# Nanobody designs against a Fibrella PKD domain containing protein

Target, a PKD domain containing protein from Fibrella (possibly one domain of it): MKQLFALLLLLYSTTGCEPFNLERKNFADCKAPSATVATTVNRLQVNATLTNPNQEFRTIEWDFGDGRSLPQVGTKAAYLYDRPGTYTVRAKLTTVCSQTTTASRTVSVTE

Starting nanobody, numbered sequentially along the chain: QVQLVESGGGLVQPGRSLRLSCAASGYSLSEYGTAWYRQAPGKQRELVASITDFGYTNYADSVKGRFTISRDNGKNTVYLQMNSLKPEDTAVYYCNVGGPRYWGQGTQVTVSS

Backbone model:
């Protein structure tokens, strides 16, 4: 309730004025995102892992490069391809500062 | 081997709440991000809410402030608490973990008076 939050804010005003537990980031310290994609392949299945991330990303979205995948989230993802072939596995990384980059790895899968 | 079972859907009146569950077997939810998707008739599946293995949550604009995703690693289960339901929330809801091949049959949510 907004009025209850306003009363709590007045009680805390000696050190700050924020009524919420907002994640406070020093934007002068925003780092460009980086990480590596590691994969393991077992026939048509690929397991992908984000390795050496330079920070905890707000979003990690995976695309397995066959035009059929919906976004997956998190530092690990797995995908079972319909057909053998060579595909590019991509991880789109977004920081809490809304910076983005894409890390990728090419995989070859067989039946 | 990997199975996801969604449950908790139903027919409810506008303004009411439902809690959906996604129970996983064959792998550990603590090692993967999990997302809830929904598909209304005649529409493509859309992302509703997600939680990464770092614990960051993200929501579609249409559900922010009304829906909450959470997980219980001890039960290997992810939840979607849906409050203040509206008719436009009517859809089949699916959870997904780690890949598009790991879908359950979904659970129907119908919001109508």
């Amino acid at each position: 309730m907004k009025q209850l939050f306003a009363l709590l804010l007045l009680l805390y005003s000696t050190t700050g004025c924020e009524p919420f537990n907002l994640e406070r980031k020093n934007f002068a310290d925003c780092k460009a995102p980086s990480a590596t994609v590691a994969t393991t392949v077992n026939r048509l299945q690929v397991n992908a892992t984000l390795t050496n991330p330079n920070q905890e990303f707000r979003t990690i979205e995976w695309d397995f490069g066959d035009g059929r995948s919906l976004p997956q989230v998190g530092t690990k993802a797995a995908y079972l391809y319909d057909r053998p072939g060579t595909y590019t596995v991509r991880a789109k990384l977004t920081t809490v500062c809304s910076q983005t980059t894409t890390a990728s790895r090419t995989v070859s899968v067989t039946e | 081997q990997v199975q996801l079972v969604e449950s908790g859907g139903g027919l409810v009146q506008p303004g009411r709440s439902l809690r959906l569950s996604c129970a996983a077997s064959g792998y550990s939810l603590s090692e993967y991000g999990t997302a809830w998707y929904r598909q209304a008739p005649g529409k493509q599946r859309e992302l509703v809410a997600s939680i990464t293995d770092f614990g960051y949550t993200n929501y579609a604009d249409s559900v922010k402030g009304r829906f909450t995703i959470s997980r219980d690693n001890g039960k290997n289960t992810v939840y979607l608490q849906m409050n203040s339901l509206k008719p436009e929330d009517t859809a089949v809801y699916y959870c997904n973990v780690g890949g598009p091949r790991y879908w359950g049959q979904g659970t129907q949510v119908t919001v109508s008076s």

All structures and effects on binding here are computed predictions, not measurements.

## CDR1 and CDR2, with accompanying CDR3 substitutions

The first design made G33→Y in the binder's CDR1, where glycine only grazed target V73 and G74. The predicted binding verdict was strongly unfavorable. No reliable pose emerged, probably because the ring had no room so close to the target.

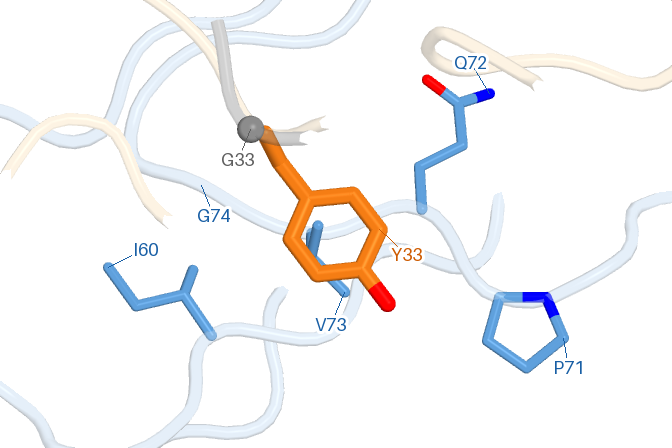
G33→Y laid onto the earlier pose near target V73 and G74, with the old side chain gray, the new one orange and target residues blue. Throughout, dashed lines are the polar contacts of just the one model drawn; the discussion ignores those that don't recur across predictions.

Y56→K replaced a CDR2 tyrosine that lay against target E56, F57, R58 and V96. Once it was made, the modelled interaction was undermined. The complex could not be placed with confidence; lysine may have suited this partly hydrophobic patch poorly, with its charge near target R58.

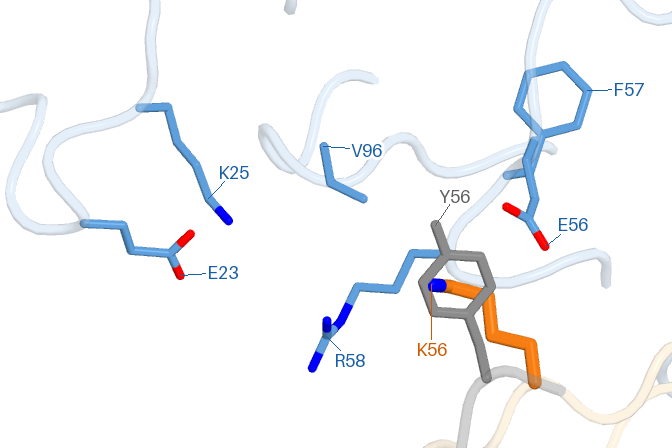
Y56→K beside target E56, F57, R58 and V96.

The next design paired D53→Y with P100→Y. Binder D53 rested on target G74 and T75 and hydrogen-bonded to the backbone and side chain of T75, while binder P100, in CDR3, had no consistent contact. The pair gave a much worse predicted binder. No dependable pose was found. Losing the aspartate's hydrogen bonds was a plausible cause, though the substitutions were not separated.

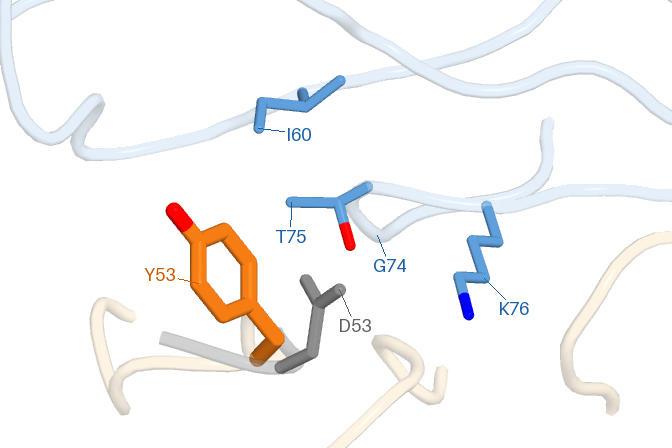
D53→Y near target G74, T75 and K76.

D53→Y was also combined with F54→L, replacing both that aspartate and a phenylalanine that sat against target E56, I60 and T75. The expected effect on binding, judged against the incumbent (still the starting nanobody), was a large reduction. The pose was again uncertain, and either substitution could have been responsible.

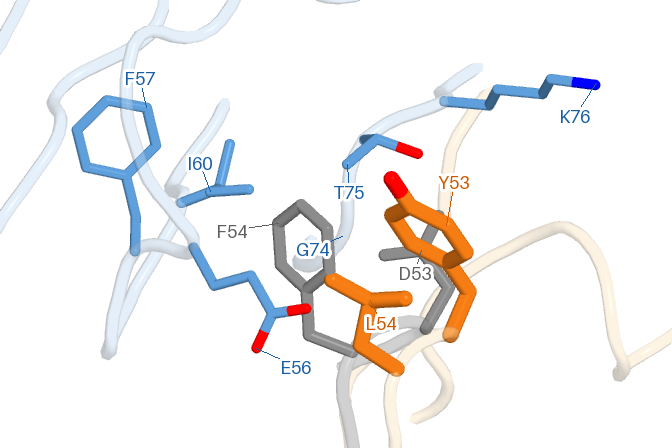
D53→Y and F54→L laid onto the earlier pose near target E56, I60, G74 and T75.

F54→Y came together with R101→F, which removed a CDR3 arginine lying on target L80. The computed verdict on binding was favorable, and this design became the incumbent. Binder Y54 kept the phenylalanine's contacts and added target F57, F101 found no stable partner, and binder G99 gained a backbone hydrogen bond with target K76. The wider aromatic contact may have helped, but neither substitution could be credited alone.

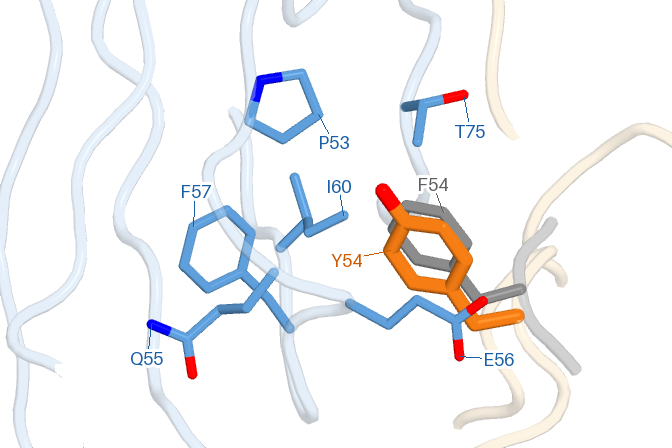
F54→Y among target E56, F57, I60 and T75.

D53→R reversed the charge of the binder residue bonded to target T75. With this substitution, the predicted interaction was severely undermined. There was no trustworthy pose. Arginine is long, donates hydrogen bonds where aspartate accepts them, and may have been repelled by target K76.

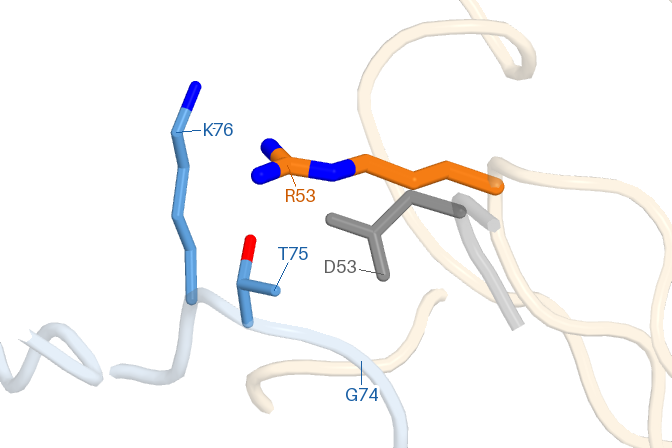
D53→R laid onto the earlier pose by target G74, T75 and K76.

Y54→L removed the binder ring that covered target E56, F57, I60 and T75. The result was a far worse binder in the prediction. The nanobody had no well-defined placement, suggesting that this site needed a broad, flat ring and that hydrophobicity alone was insufficient.

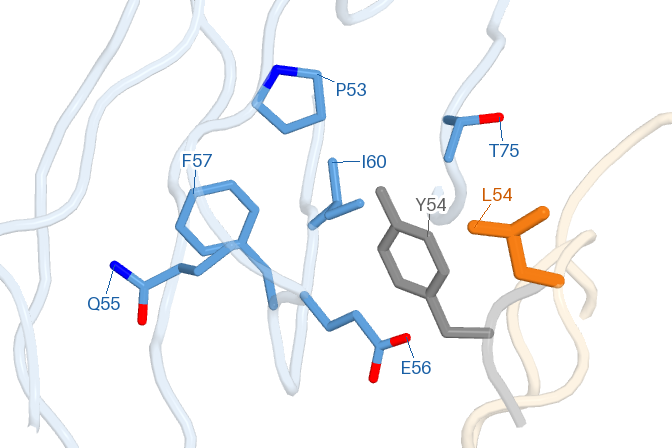
Y54→L near target E56, F57, I60 and T75.

T52→L changed a CDR2 threonine that only brushed target F57 through I60. Its modelled effect on binding was an improvement over the incumbent, and it was carried forward. Leucine settled against target T59, I60 and V73, and binder Y54 gained a hydrogen bond to the backbone of target F57. The larger nonpolar side chain probably filled space that threonine had left open.

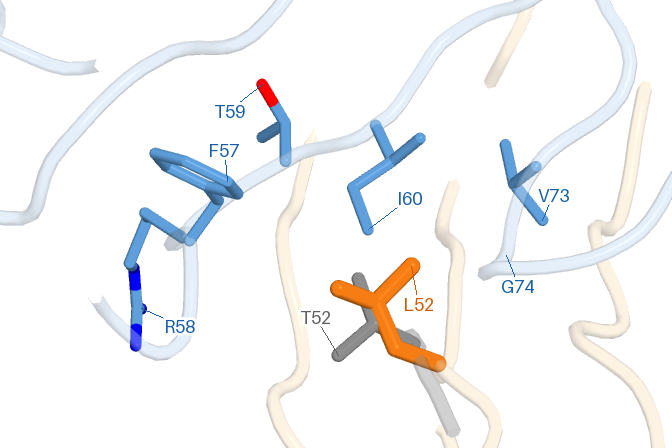
T52→L beside target T59, I60 and V73.

## Around target V73, G74 and T75

G33→D and D53→N were made together, altering the binder glycine near target V73 and G74 and the aspartate bonded to target T75. The predicted verdict on binding was neutral, so the incumbent stayed. Binder N53 made no lasting contact, but D33 lay on target G74 and hydrogen-bonded to the T75 backbone. Binder L47 gained contact with target V73, while binder Y32, Y37 and L52 lost packing on target K76, P71 and T59, respectively. The new carboxylate appeared to stand in for the old one from another loop.

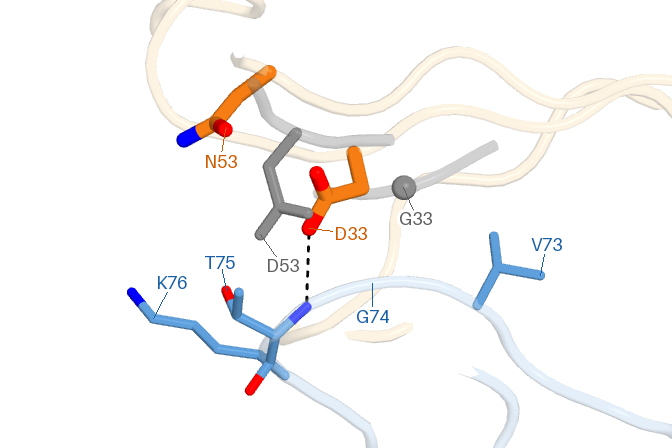
G33→D and D53→N by target V73, G74, T75 and K76.

A35→R and L52→F enlarged two binder residues that both touched target V73, the leucine also meeting T59 and I60. Once they were made, the computed interaction was greatly undermined. No credible pose remained. Crowding around target V73 seemed likely, although it could not be assigned to either substitution.

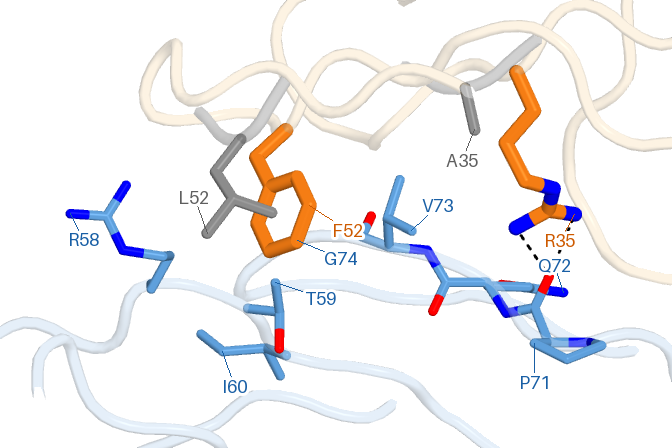
A35→R and L52→F around target T59, I60 and V73.

## CDR2 along target E56 to I60

Y56→F was paired with N58→Y. In the incumbent, binder Y56 lay along target E56, F57 and R58, and binder N58 touched target T59. Together the substitutions gave a worse predicted binder. Binder F56 added target V96 and Y58 added target R58, but binder D53 lost its contact with target G74 and its bond to the T75 backbone, and binder Y54 left target I60. The local gains may have pulled the loop away from more valuable contacts.

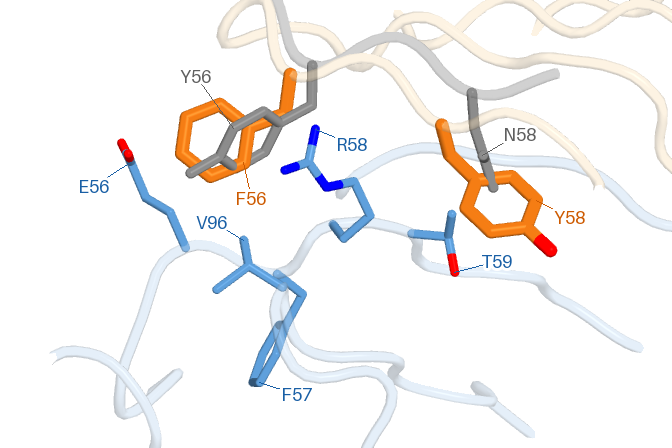
Y56→F and N58→Y along target E56, F57, R58, T59 and V96.

Y54→E replaced the binder tyrosine that rested on target E56, F57 and I60 and bonded to the F57 backbone. The expected effect on binding, relative to the incumbent, was a steep reduction. Glutamate merely skimmed target T75, and binder D53 lost contact with target G74. As with leucine, the missing ring was the likely cause, perhaps compounded by repulsion from target E56.

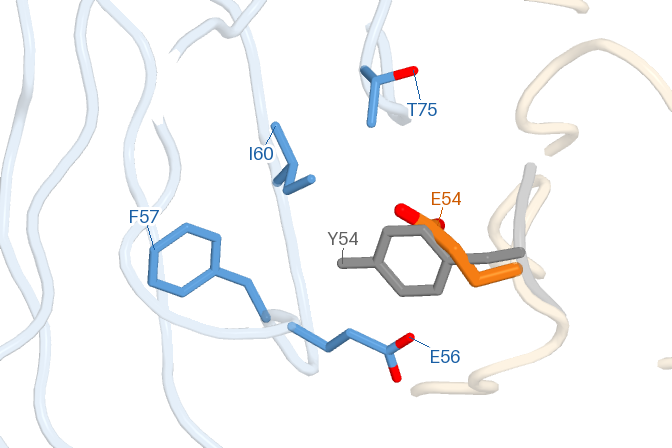
Y54→E near target E56, F57, I60 and T75.

Y56→L removed the binder ring lying along target E56, F57 and R58. The modelled binding verdict was neutral, and the incumbent was retained. Leucine made only light contact with target F57, R58 and V96. This position apparently could do without a ring, so the earlier result with lysine may have reflected its charge.

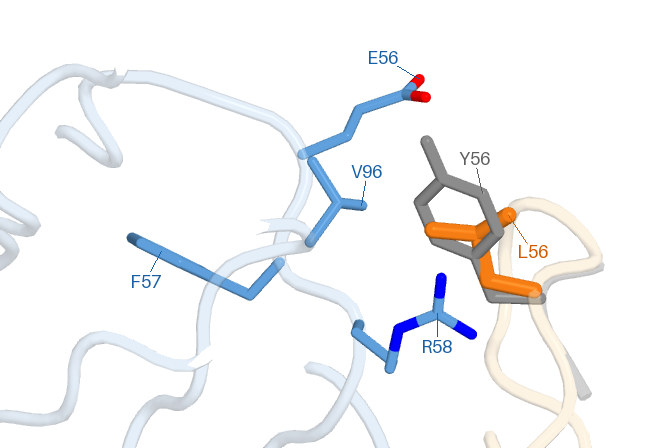
Y56→L beside target E56, F57, R58 and V96.

## The binder loops flanking target Q72 to A78

D53→E lengthened by one carbon the binder side chain that touched target G74 and bonded to T75. Once this was done, the predicted interaction was strengthened, giving a new incumbent. Glutamate kept all of the aspartate's contacts. The backbones of binder E31 and G99 gained hydrogen bonds to target K76 and Q72, respectively, and binder P100 met target A78. Binder G99 lost its bond with target K76, and binder Y54 and F101 lost contact with target I60 and Y79. The extra reach may have let the loops reseat, but this exchange of contacts did not clearly explain the gain.

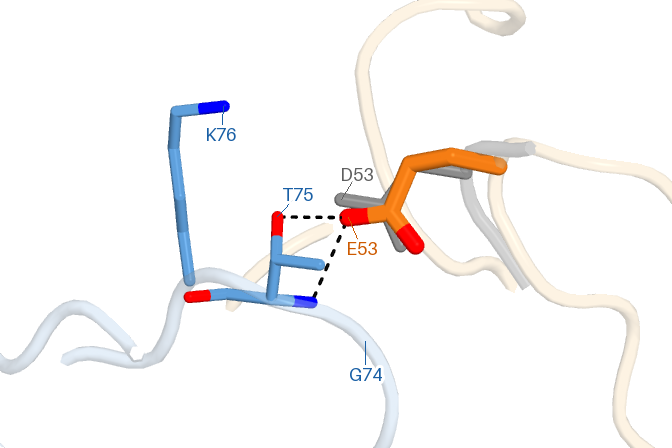
D53→E beside target G74, T75 and K76.

P100→Y, this time alone, replaced a binder proline that now lay on target A78 and Y79. It gave a better predicted binder and became the incumbent. Binder Y100 and V97 bonded to target Q72 through their backbones, binder N96 also bonded to it, and binder G99 regained its backbone bond with target K76. Proline restricts the backbone and lacks an amide hydrogen, so its removal may have mattered more than the new ring. The result also pointed to D53→Y as the problem in their earlier pairing.

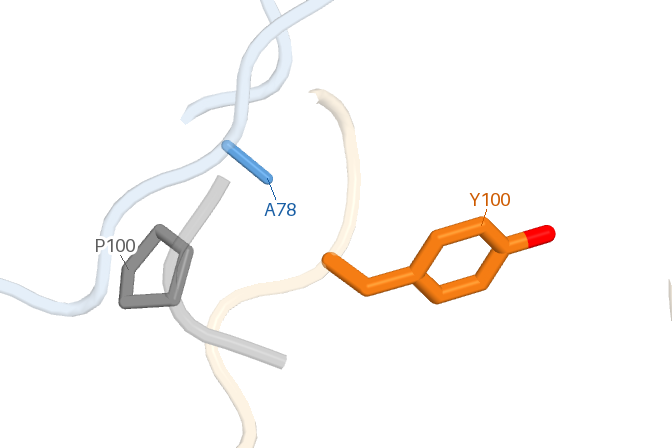
P100→Y near target A78, with the old binder laid onto the new pose.

S28→T changed a CDR1 serine with no regular target contact. Its computed effect on binding, judged against the incumbent, was neutral, and it was not kept. Threonine likewise stayed off the target, which probably explained the result, although binder F101 picked up contact with target Y79.

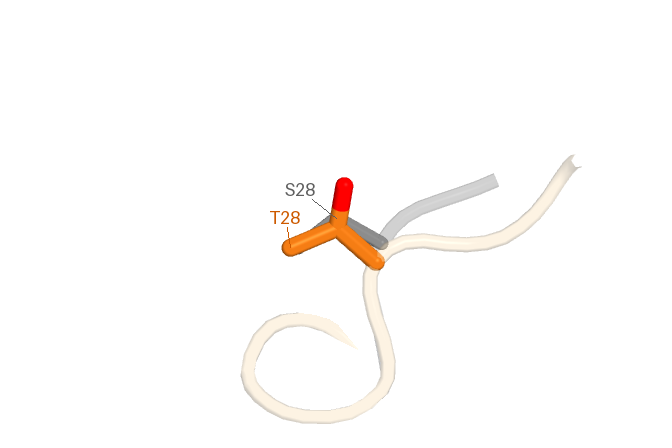
S28→T, with no target residue close enough to be drawn.

E53→Y replaced the binder glutamate that lay on target G74 and hydrogen-bonded to T75. The predicted verdict on binding was heavily unfavorable. No confident placement was obtained, as in both earlier designs with tyrosine here. A bulky ring probably could not reproduce the carboxylate's close fit and bonds.

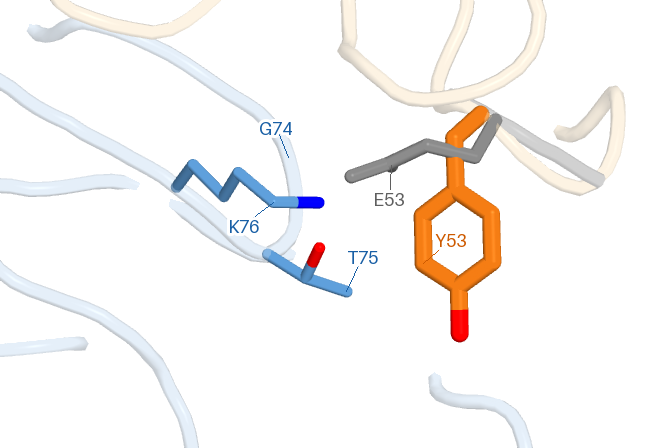
E53→Y laid onto the earlier pose by target G74, T75 and K76.

## The whole interface

The best design carried T52→L, D53→E, F54→Y, P100→Y and R101→F. It was predicted to bind far better than the starting nanobody, with a confidently modelled interface.

Final sequence: QVQLVESGGGLVQPGRSLRLSCAASGYSLSEYGTAWYRQAPGKQRELVASILEYGYTNYADSVKGRFTISRDNGKNTVYLQMNSLKPEDTAVYYCNVGGYFYWGQGTQVTVSS

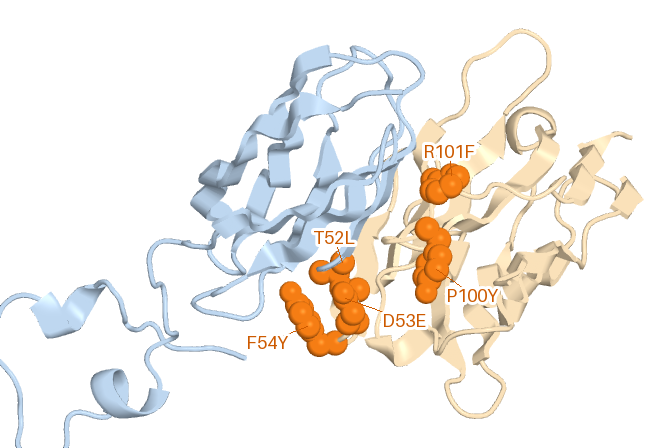
The final complex, with the target pale blue, the binder pale orange and side chains that differ from the start as orange spheres.

The predictions favored an interface built around binder positions 52 to 54: leucine at 52 against target T59, I60 and V73, a carboxylate at 53 (preferably glutamate) bonded to target T75, and an aromatic ring at 54 against target E56 and F57. Binder position 56 accepted tyrosine or leucine.

In CDR3 they favored tyrosine over proline at 100, with hydrogen bonds, mostly from the binder backbone, to target Q72 and K76. Binder F101 ended up against target Q45, A78 and L80, though its contribution was never isolated. Framework Y37, R45 and W103, never varied, covered target L70.

The predictions argued against tyrosine at binder position 33, tyrosine or arginine at 53, leucine or glutamate at 54, and lysine at 56. They also disfavored the pairs A35→R with L52→F and Y56→F with N58→Y. Giving up the acid at 53 was tolerated only in the design that supplied one at 33.